# Nanobody substitutions against a HicA family toxin

The target is a type II toxin-antitoxin system HicA family toxin from Anaerolineae.

Target sequence: MQRVKPRALVRALEKAGFVQQAQRGSHLRLWREADHCLVIVPLHQGRDIPTGTLRSILRDAHISPDEFAALLQK

Starting nanobody, numbered sequentially along the chain: EVQLVESGGGLVQAGGSLRLSCAASGFISDSSNNYWYRQAPGKEREWVAAIYPNGFILYADSVKGRFTISRDNSKNTVYLQMNSLKPEDTAVYYCNVKSRDYGPRYQPYWGQGTQVTVSS

Structure prediction before any mutation:
């Protein structure tokens, strides 16, 4: 699993149909209407998302590793 | 409950083309995520292509430029146009729909698969 900053993860999730809904402190809520999927992304400025947290977010979002790698590209 | 049926597979020579279809028995809206996966013998299932509710389309690097995913909501059908086929594209191809379901849990729907065999 590659290292990913919060902004890159949020961008990838938005490409996959998630919409930013709300932020509580350092945590951003994103919602995908298609499957009523909620994910929460930690927004610790300048830091990579912990690998375990990233894996959990992608699992909850039903995004495979190969799909995620493609979403990260322009 | 949605049932998915893939069709359009077969035997084709390298360089040839096939068009796969994934017909759904239930409602597929433009708010559904639609995917194609494939599984070669002895390998894990791998993602091939996605079309998202916002119309965004992605491809795995191994098929980019050769495969095209599309959706026809009036026919409740998702397509995969496969051009310039190579022997390494040989696999069972599966469609997958991630659609809204009532309740707190996501429920993916999978088809039974269609065999694509590419000979050299």
């Amino acid at each position: 699993m590659q290292r990913v900053k919060p902004r890159a993860l949020v961008r990838a999730l938005e490409k996959a149909g998630f919409v930013q809904q709300a932020q509580r402190g350092s945590h951003l809520r994103l919602w995908r209407e298609a499957d009523h999927c909620l994910v929460i992304v930690p927004l610790h400025q300048g830091r990579d998302i912990p690998t375990g947290t990233l894996r959990s977010i992608l699992r909850d979002a039903h995004i495979s590793p190969d799909e995620f790698a493609a979403l990260l590209q322009k | 409950e949605v049932q998915l049926v893939e069709s359009g597979g077969g035997l084709v020579q390298a360089g040839g083309s096939l068009r796969l279809s994934c017909a759904a028995s239930g409602f597929i809206s433009d708010s559904s995520n639609n995917y194609w996966y494939r599984q070669a013998p002895g390998k894990e299932r791998e993602w091939v292509a996605a079309i998202y509710p916002n119309g965004f389309i992605l491809y795995a690097d191994s098929v980019k430029g050769r495969f095209t995913i599309s959706r026809d909501n009036s026919k409740n059908t998702v397509y995969l146009q496969m051009n310039s086929l190579k022997p390494e594209d040989t696999a069972v191809y599966y469609c997958n729909v991630k659609s809204r379901d009532y309740g707190p849990r996501y429920q993916p729907y999978w088809g039974q698969g269609t065999q694509v065999t590419v000979s050299s």

All structures and binding effects described here are computed, and none has been measured.

## CDR3 and CDR2

Problem: The starting nanobody is the first baseline, and it cannot be placed reliably on the target, so its contacts are unknown. What does R100Y in CDR3 do?

Solution: The substitution is predicted to be deleterious. The candidate also lacks a reliable pose, leaving no contacts to explain why.

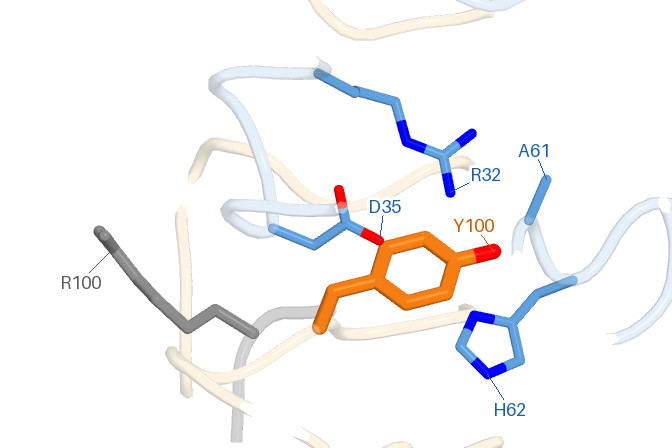
R100Y, with the old binder overlaid on the new pose, near target Arg32, Asp35 and His62 (old side chain gray, new one orange, target residues blue). These views use one predicted model apiece and draw its polar contacts as dashes; the text goes by what most predictions agree on, which may be fewer bonds.

Problem: Tyr52 in the binder's CDR2 has no known partners. How does Y52K fare?

Solution: It is expected to hurt. Lysine trades an aromatic ring for a flexible, charged chain, but its placement is too uncertain to interpret.

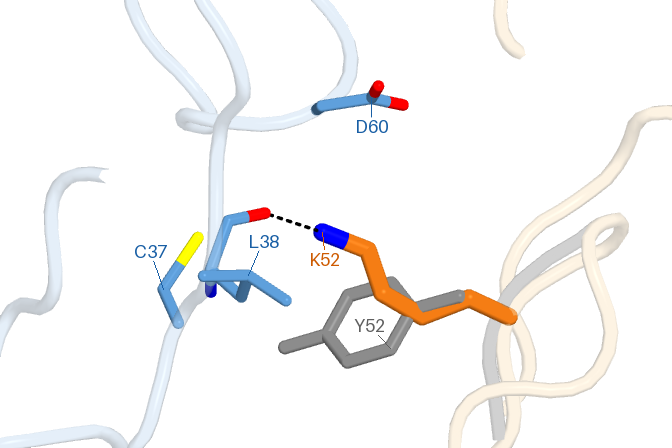
Y52K, overlaid on the new pose, near target Cys37, Leu38 and Asp60.

Problem: What about Y52L, which puts a hydrophobic side chain at the same position?

Solution: This too is predicted to be harmful, and the pose remains unresolved. Hydrophobicity alone may not replace what tyrosine offers.

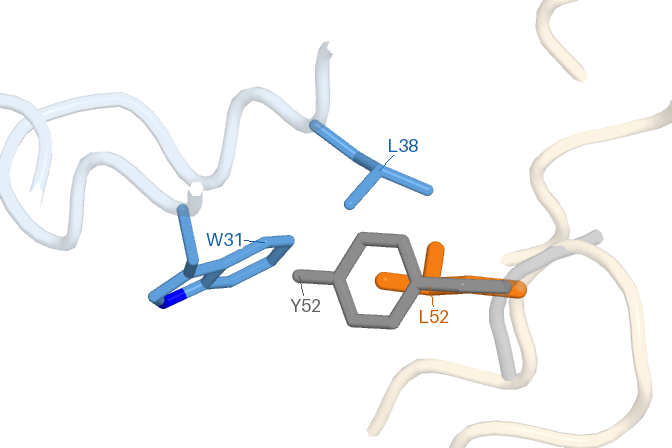
Y52L, overlaid on the new pose, near target Trp31 and Leu38.

Problem: Y35D, F56T and Y106F change one aromatic residue in each CDR, none with established contacts. What is their joint effect?

Solution: The prediction is deleterious. With no dependable pose, the cause cannot be traced, and the baseline stays.

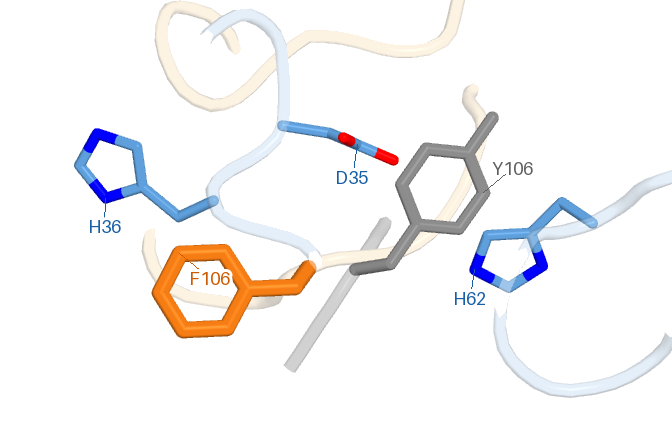
Y106F near target Asp35, His36 and His62.

## The target's Arg32 to His36 stretch

Problem: S31N and N33I alter two polar CDR1 residues whose partners are unknown. Do they help or hurt?

Solution: The pair is expected to help and becomes the baseline. A credible pose appears, with binder Ile33 resting against target Arg32 and Ala34, and binder Asn31 grazing Ala34. Isoleucine plausibly supplies a nonpolar surface for alanine's methyl group and arginine's hydrocarbon stem, though neither substitution is tested alone.

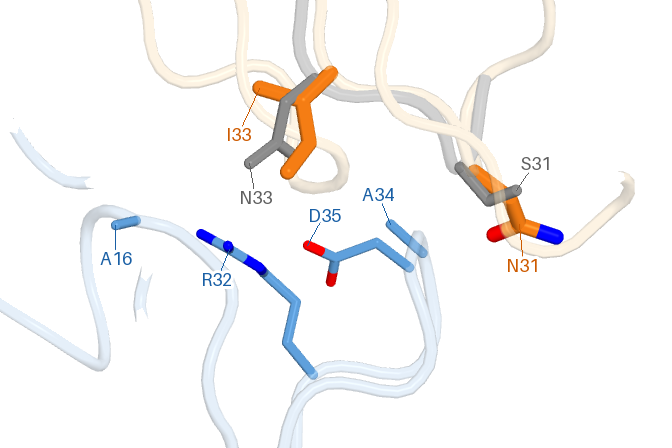
N33I and S31N with target Ala16, Arg32, Ala34 and Asp35.

Problem: Binder Phe56 lies against target Lys15, binder Lys98 lies against target His62, and binder Gly103 has no stable partner. What follows from F56H, K98R and G103L?

Solution: The set is predicted to be beneficial and is carried forward. Arg98 keeps the His62 contact, adds a hydrogen bond to it and forms a salt bridge with target Asp35. Its guanidinium group can serve several partners, which may outweigh the nearby positive charge of target Arg32. His56 still meets Lys15, Leu103 makes no lasting contact, and binder Ile33 now also reaches Asp35.

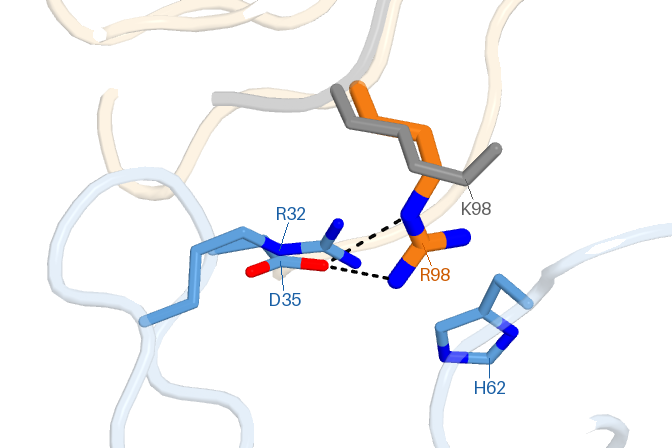
K98R with target Arg32, Asp35 and His62.

Problem: Binder Ile33 covers target Arg32, Ala34 and Asp35, and binder Pro53 touches Ala34. Binder Asn54 hydrogen-bonds to the backbone of target Glu14 and Lys15, while binder Tyr59 brushes target Ala70. How do I33T, P53V, N54D and Y59F fare?

Solution: They are predicted to be strongly deleterious, and the candidate loses its defined pose. Threonine offers less nonpolar surface than isoleucine, and aspartate cannot donate side-chain hydrogen bonds as asparagine does. Either could matter, but the four effects cannot be separated.

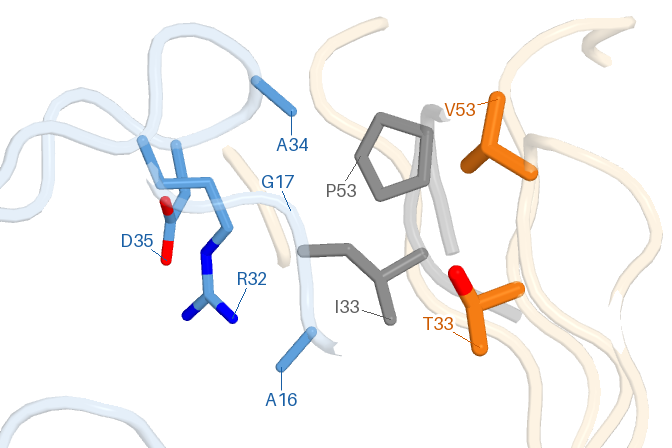
I33T and P53V with target Ala16, Gly17, Arg32, Ala34 and Asp35.

## The target's Ala70 and Leu71

Problem: Leu58 in the binder's CDR2 sits against target Ala70 and Leu71. What does L58A do?

Solution: The substitution is predicted to be helpful and joins the baseline. Ala58 only skims the same two residues, so added contact does not explain the gain. Leucine may be too bulky for the nanobody to settle comfortably against this helix.

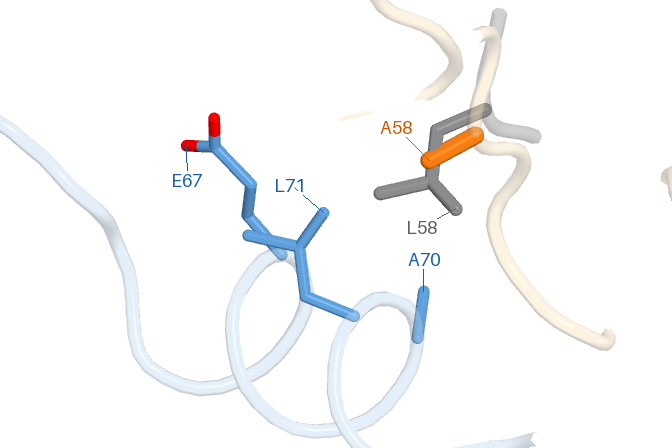
L58A with target Glu67, Ala70 and Leu71.

## CDR3 and the target's Ala34 to His36

Problem: Binder Arg100 forms a salt bridge with target Glu33, shares a backbone hydrogen bond with Ala34, and lies along Ala34, Asp35 and His36. Binder Asn34 and Tyr106 have no consistent partners. What do N34W, R100V and Y106P do?

Solution: Together they are expected to hurt badly. Val100 loses the salt bridge but keeps the other contacts, while Trp34 and Pro106 gain none. Elsewhere, binder Ile33 leaves target Asp35, binder Pro53 pulls away from target Ala34, and binder Asn54 loses its bond to target Lys15. A bulky tryptophan might be distorting the neighboring loops.

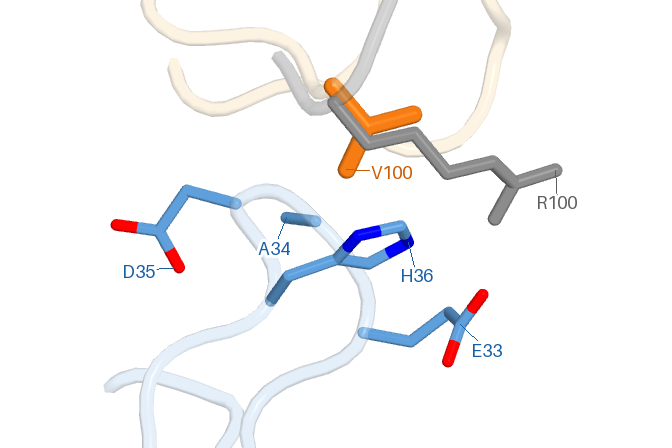
R100V with target Glu33, Ala34, Asp35 and His36.

Problem: From the same baseline, R100V and Y106P are combined with D30S and P104G. Binder Asp30 and Pro104 have no persistent target contacts. What is the result?

Solution: This combination is predicted to be beneficial and becomes the baseline. Val100 keeps the backbone bond to target Ala34 and touches Asp35 and His36. Gly104 hydrogen-bonds through its backbone to His36, Pro106 settles against Asp35, and Ser30 stays unengaged. Binder Ile33 and Pro53 again lose their packing with Asp35 and Ala34, respectively.

The Glu33 salt bridge is evidently dispensable here. The previous candidate may have suffered from N34W, or glycine may give CDR3 the freedom to accommodate the two shared substitutions.

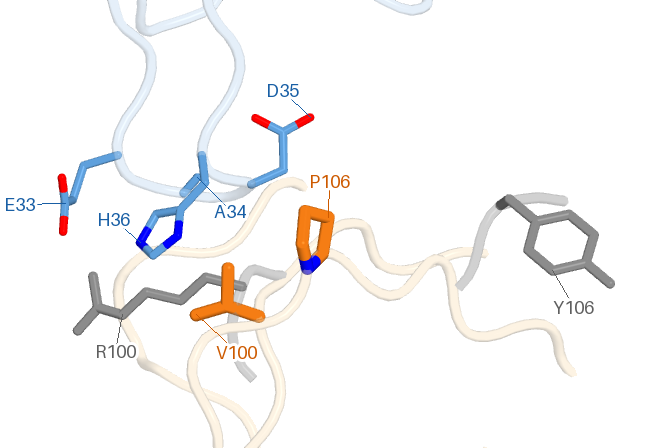
R100V and Y106P with target Glu33, Ala34, Asp35 and His36.

Problem: Binder Ser99 lightly touches target Ala34 and Asp35, and binder Tyr102 has no regular partner. How do S99Q and Y102R compare with the baseline?

Solution: They are predicted to be neutral and are not adopted. Gln99 makes the same faint contacts and Arg102 finds no partner, suggesting that neither position contributes much.

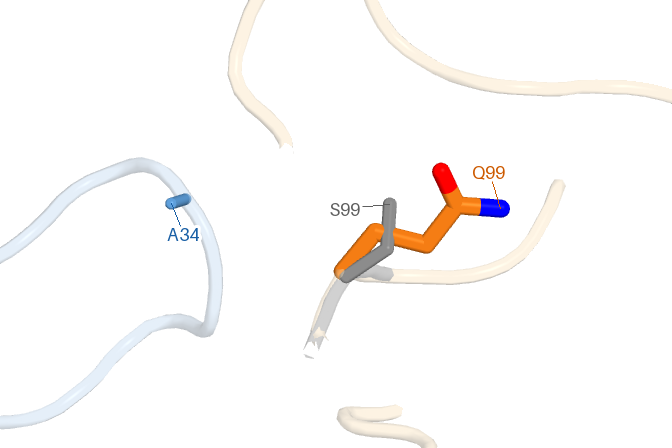
S99Q beside target Ala34.

## The target's Glu67 and the loop around Gly17

Problem: Binder Tyr35 touches and hydrogen-bonds to target Glu67. Binder Pro53 and Ser99 graze target Ala34, Ser99 also grazes Asp35, and binder Gln107 has no stable contact. What comes of Y35R, P53G, S99Q and Q107A?

Solution: The four are expected to help and form the next baseline. Arg35 rests against Glu67, makes a salt bridge with it and hydrogen-bonds to the backbone of target His62, although it also lies near target Arg32. Binder Arg98 fits more closely against Asp35. Gln99 keeps its slight contacts, while Gly53 and Ala107 have none that last. Charge pairing with Glu67 is a plausible explanation, but Y35R is not isolated.

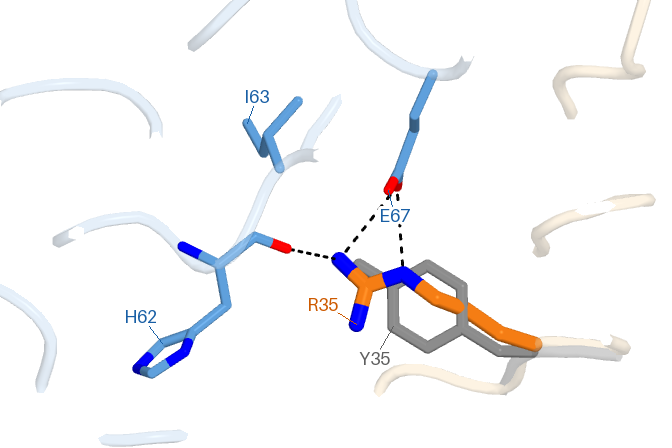
Y35R with target His62, Ile63 and Glu67.

Problem: Binder Asn31 and Ile33 touch target Ala34, and Ile33 also meets Arg32. Binder Ala50 skims target Glu67, and binder Asn54 bonds to the backbone of target Glu14 and Lys15. What do N31K, I33L, A50T and N54I do?

Solution: The candidate is predicted to be harmful. Lys31 retains Ala34, but Leu33 keeps only Arg32. Thr50 gains a hydrogen bond to Glu67, while binder Arg35 loses its packing there. Ile54 lies against target Lys15 and Gly17 without the backbone bonds. These losses may outweigh both the new bond and the easing of two like-charge approaches, binder Arg35 to target Arg32 and binder Glu46 to target Asp66.

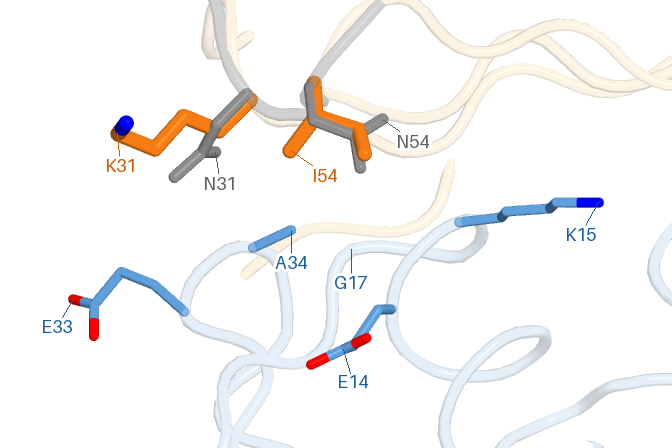
N54I and N31K with target Glu14, Lys15, Gly17, Glu33 and Ala34.

Problem: Binder Asn31 contacts target Ala34, Arg35 engages target Glu67 and His62, Asn54 bonds to target Glu14 and Lys15, and Val100 lies along target Ala34 to His36. What is the effect of N31H, R35N, N54W and V100H?

Solution: A strongly deleterious effect is predicted. His31 and Asn35 make only glancing contact with Ala34 and Glu67, respectively, and Trp54 leans on target Ala16 and Gly17. His100 adds hydrogen bonds to His36 and the target's Glu33 backbone but leaves Asp35. Those additions probably cannot offset losing the salt bridge at position 35 and the backbone bonds at 35 and 54.

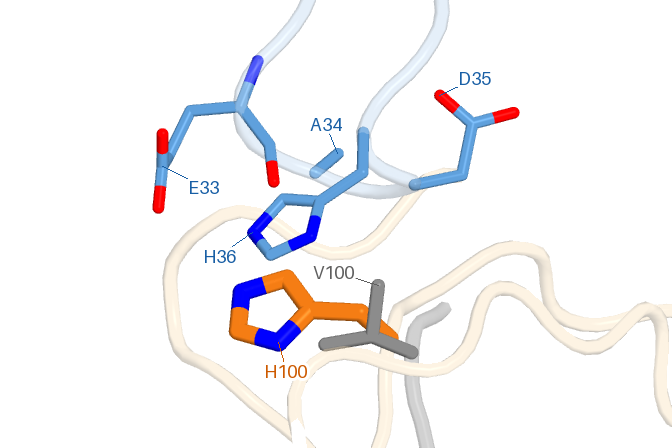
V100H with target Glu33, Ala34, Asp35 and His36.

## Between the target's helices

Problem: Binder Tyr52 now nestles against target Ala16 and Leu71 and hydrogen-bonds to Glu67. How does Y52R fare?

Solution: On its own, it is predicted to be very harmful, and no reliable pose remains. Arginine could in principle pair with Glu67, but this site seems to need a rigid nonpolar ring with a polar tip. That reading also fits the earlier lysine and leucine results.

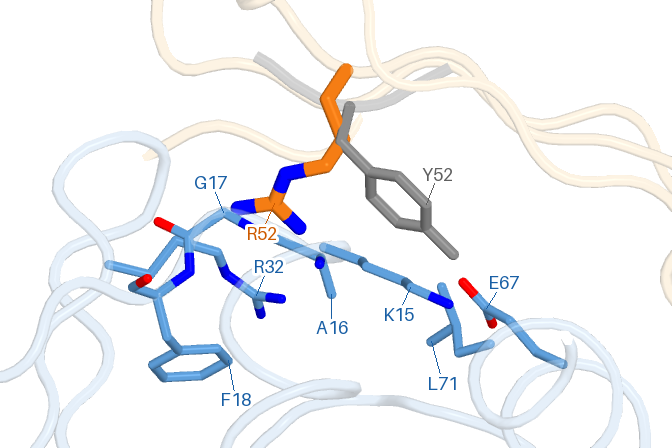
Y52R, overlaid on the baseline pose, with target Ala16, Arg32, Glu67 and Leu71.

Problem: Binder Ser32 and Tyr59 brush target Ala34 and Ala70, respectively, and Tyr52 has the contacts just described. What do S32A, Y52S and Y59T do?

Solution: They are expected to hurt severely, and the pose again becomes uncertain. Y52S is the likeliest cause, since serine keeps a hydroxyl but lacks the ring's reach and surface. The other two may also contribute.

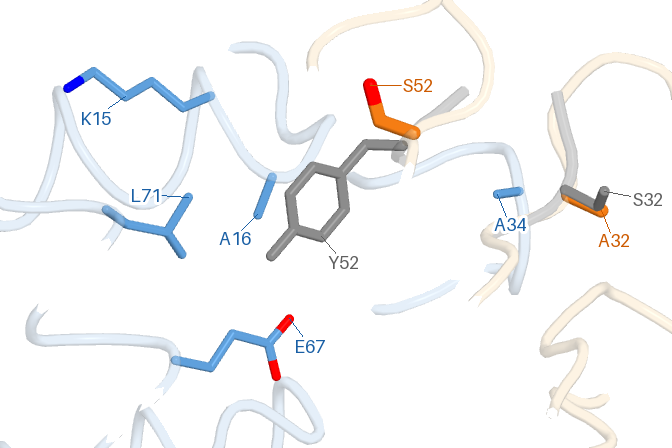
Y52S and S32A, overlaid on the baseline pose, with target Ala16, Ala34, Glu67 and Leu71.

## The target's Asp35 and His36

Problem: The backbone of binder Gly104 bonds to target His36, and binder Pro106 rests on target Asp35. What about G104A and P106A?

Solution: The pair is predicted to be harmless but brings no gain, so the baseline stands. Ala106 preserves the Asp35 contact, while Ala104 merely grazes His36. Neither the proline ring nor that hydrogen bond appears essential.

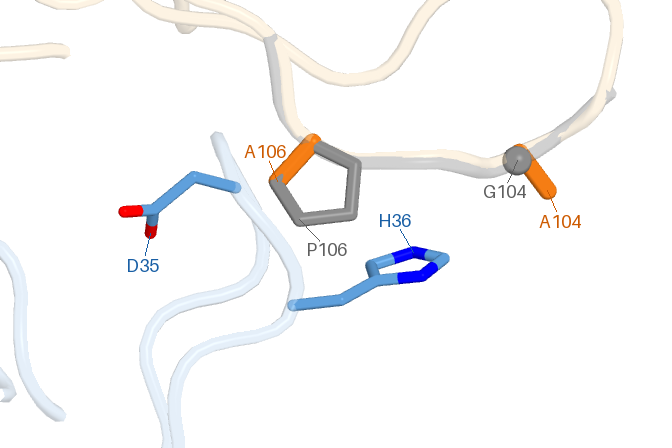
P106A and G104A with target Asp35 and His36.

## What this target wants from a binder

The best design is the baseline established by Y35R, P53G, S99Q and Q107A. It is predicted to be far better than the start and has a confidently modelled interface.

Final sequence: EVQLVESGGGLVQAGGSLRLSCAASGFISSNSINRWYRQAPGKEREWVAAIYGNGHIAYADSVKGRFTISRDNSKNTVYLQMNSLKPEDTAVYYCNVRQVDYLGRPAPYWGQGTQVTVSS

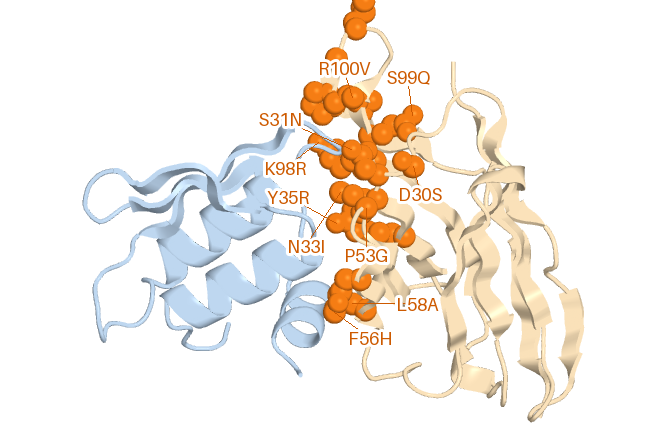
The final complex, with the target pale blue, the binder pale orange and side chains that differ from the start as orange spheres.

The predictions favor tyrosine at binder position 52, against target Ala16, Leu71 and Glu67, and a small residue at 58, facing Ala70 and Leu71. These preferences have the most direct support, from single substitutions. Framework Trp47, never varied, also contacts target Asp66, Glu67 and Ala70.

Combined substitutions suggest arginines at binder positions 35 and 98, pairing with target Glu67 and Asp35, respectively, while both bond to His62. They also favor isoleucine at 33 against target Arg32 and Ala34, and asparagine at 54 for the backbone of target Glu14 and Lys15. At binder position 100, valine suffices to cover target Asp35 and His36 while its backbone bonds to Ala34. Binder positions 99, 102, 104 and 106 tolerate the changes tested in the later baselines.

The predictions argue against replacing binder Tyr52, restoring leucine at 58, or giving up the polar contacts of Arg35 and Asn54. Tryptophan at binder position 34 is also suspect.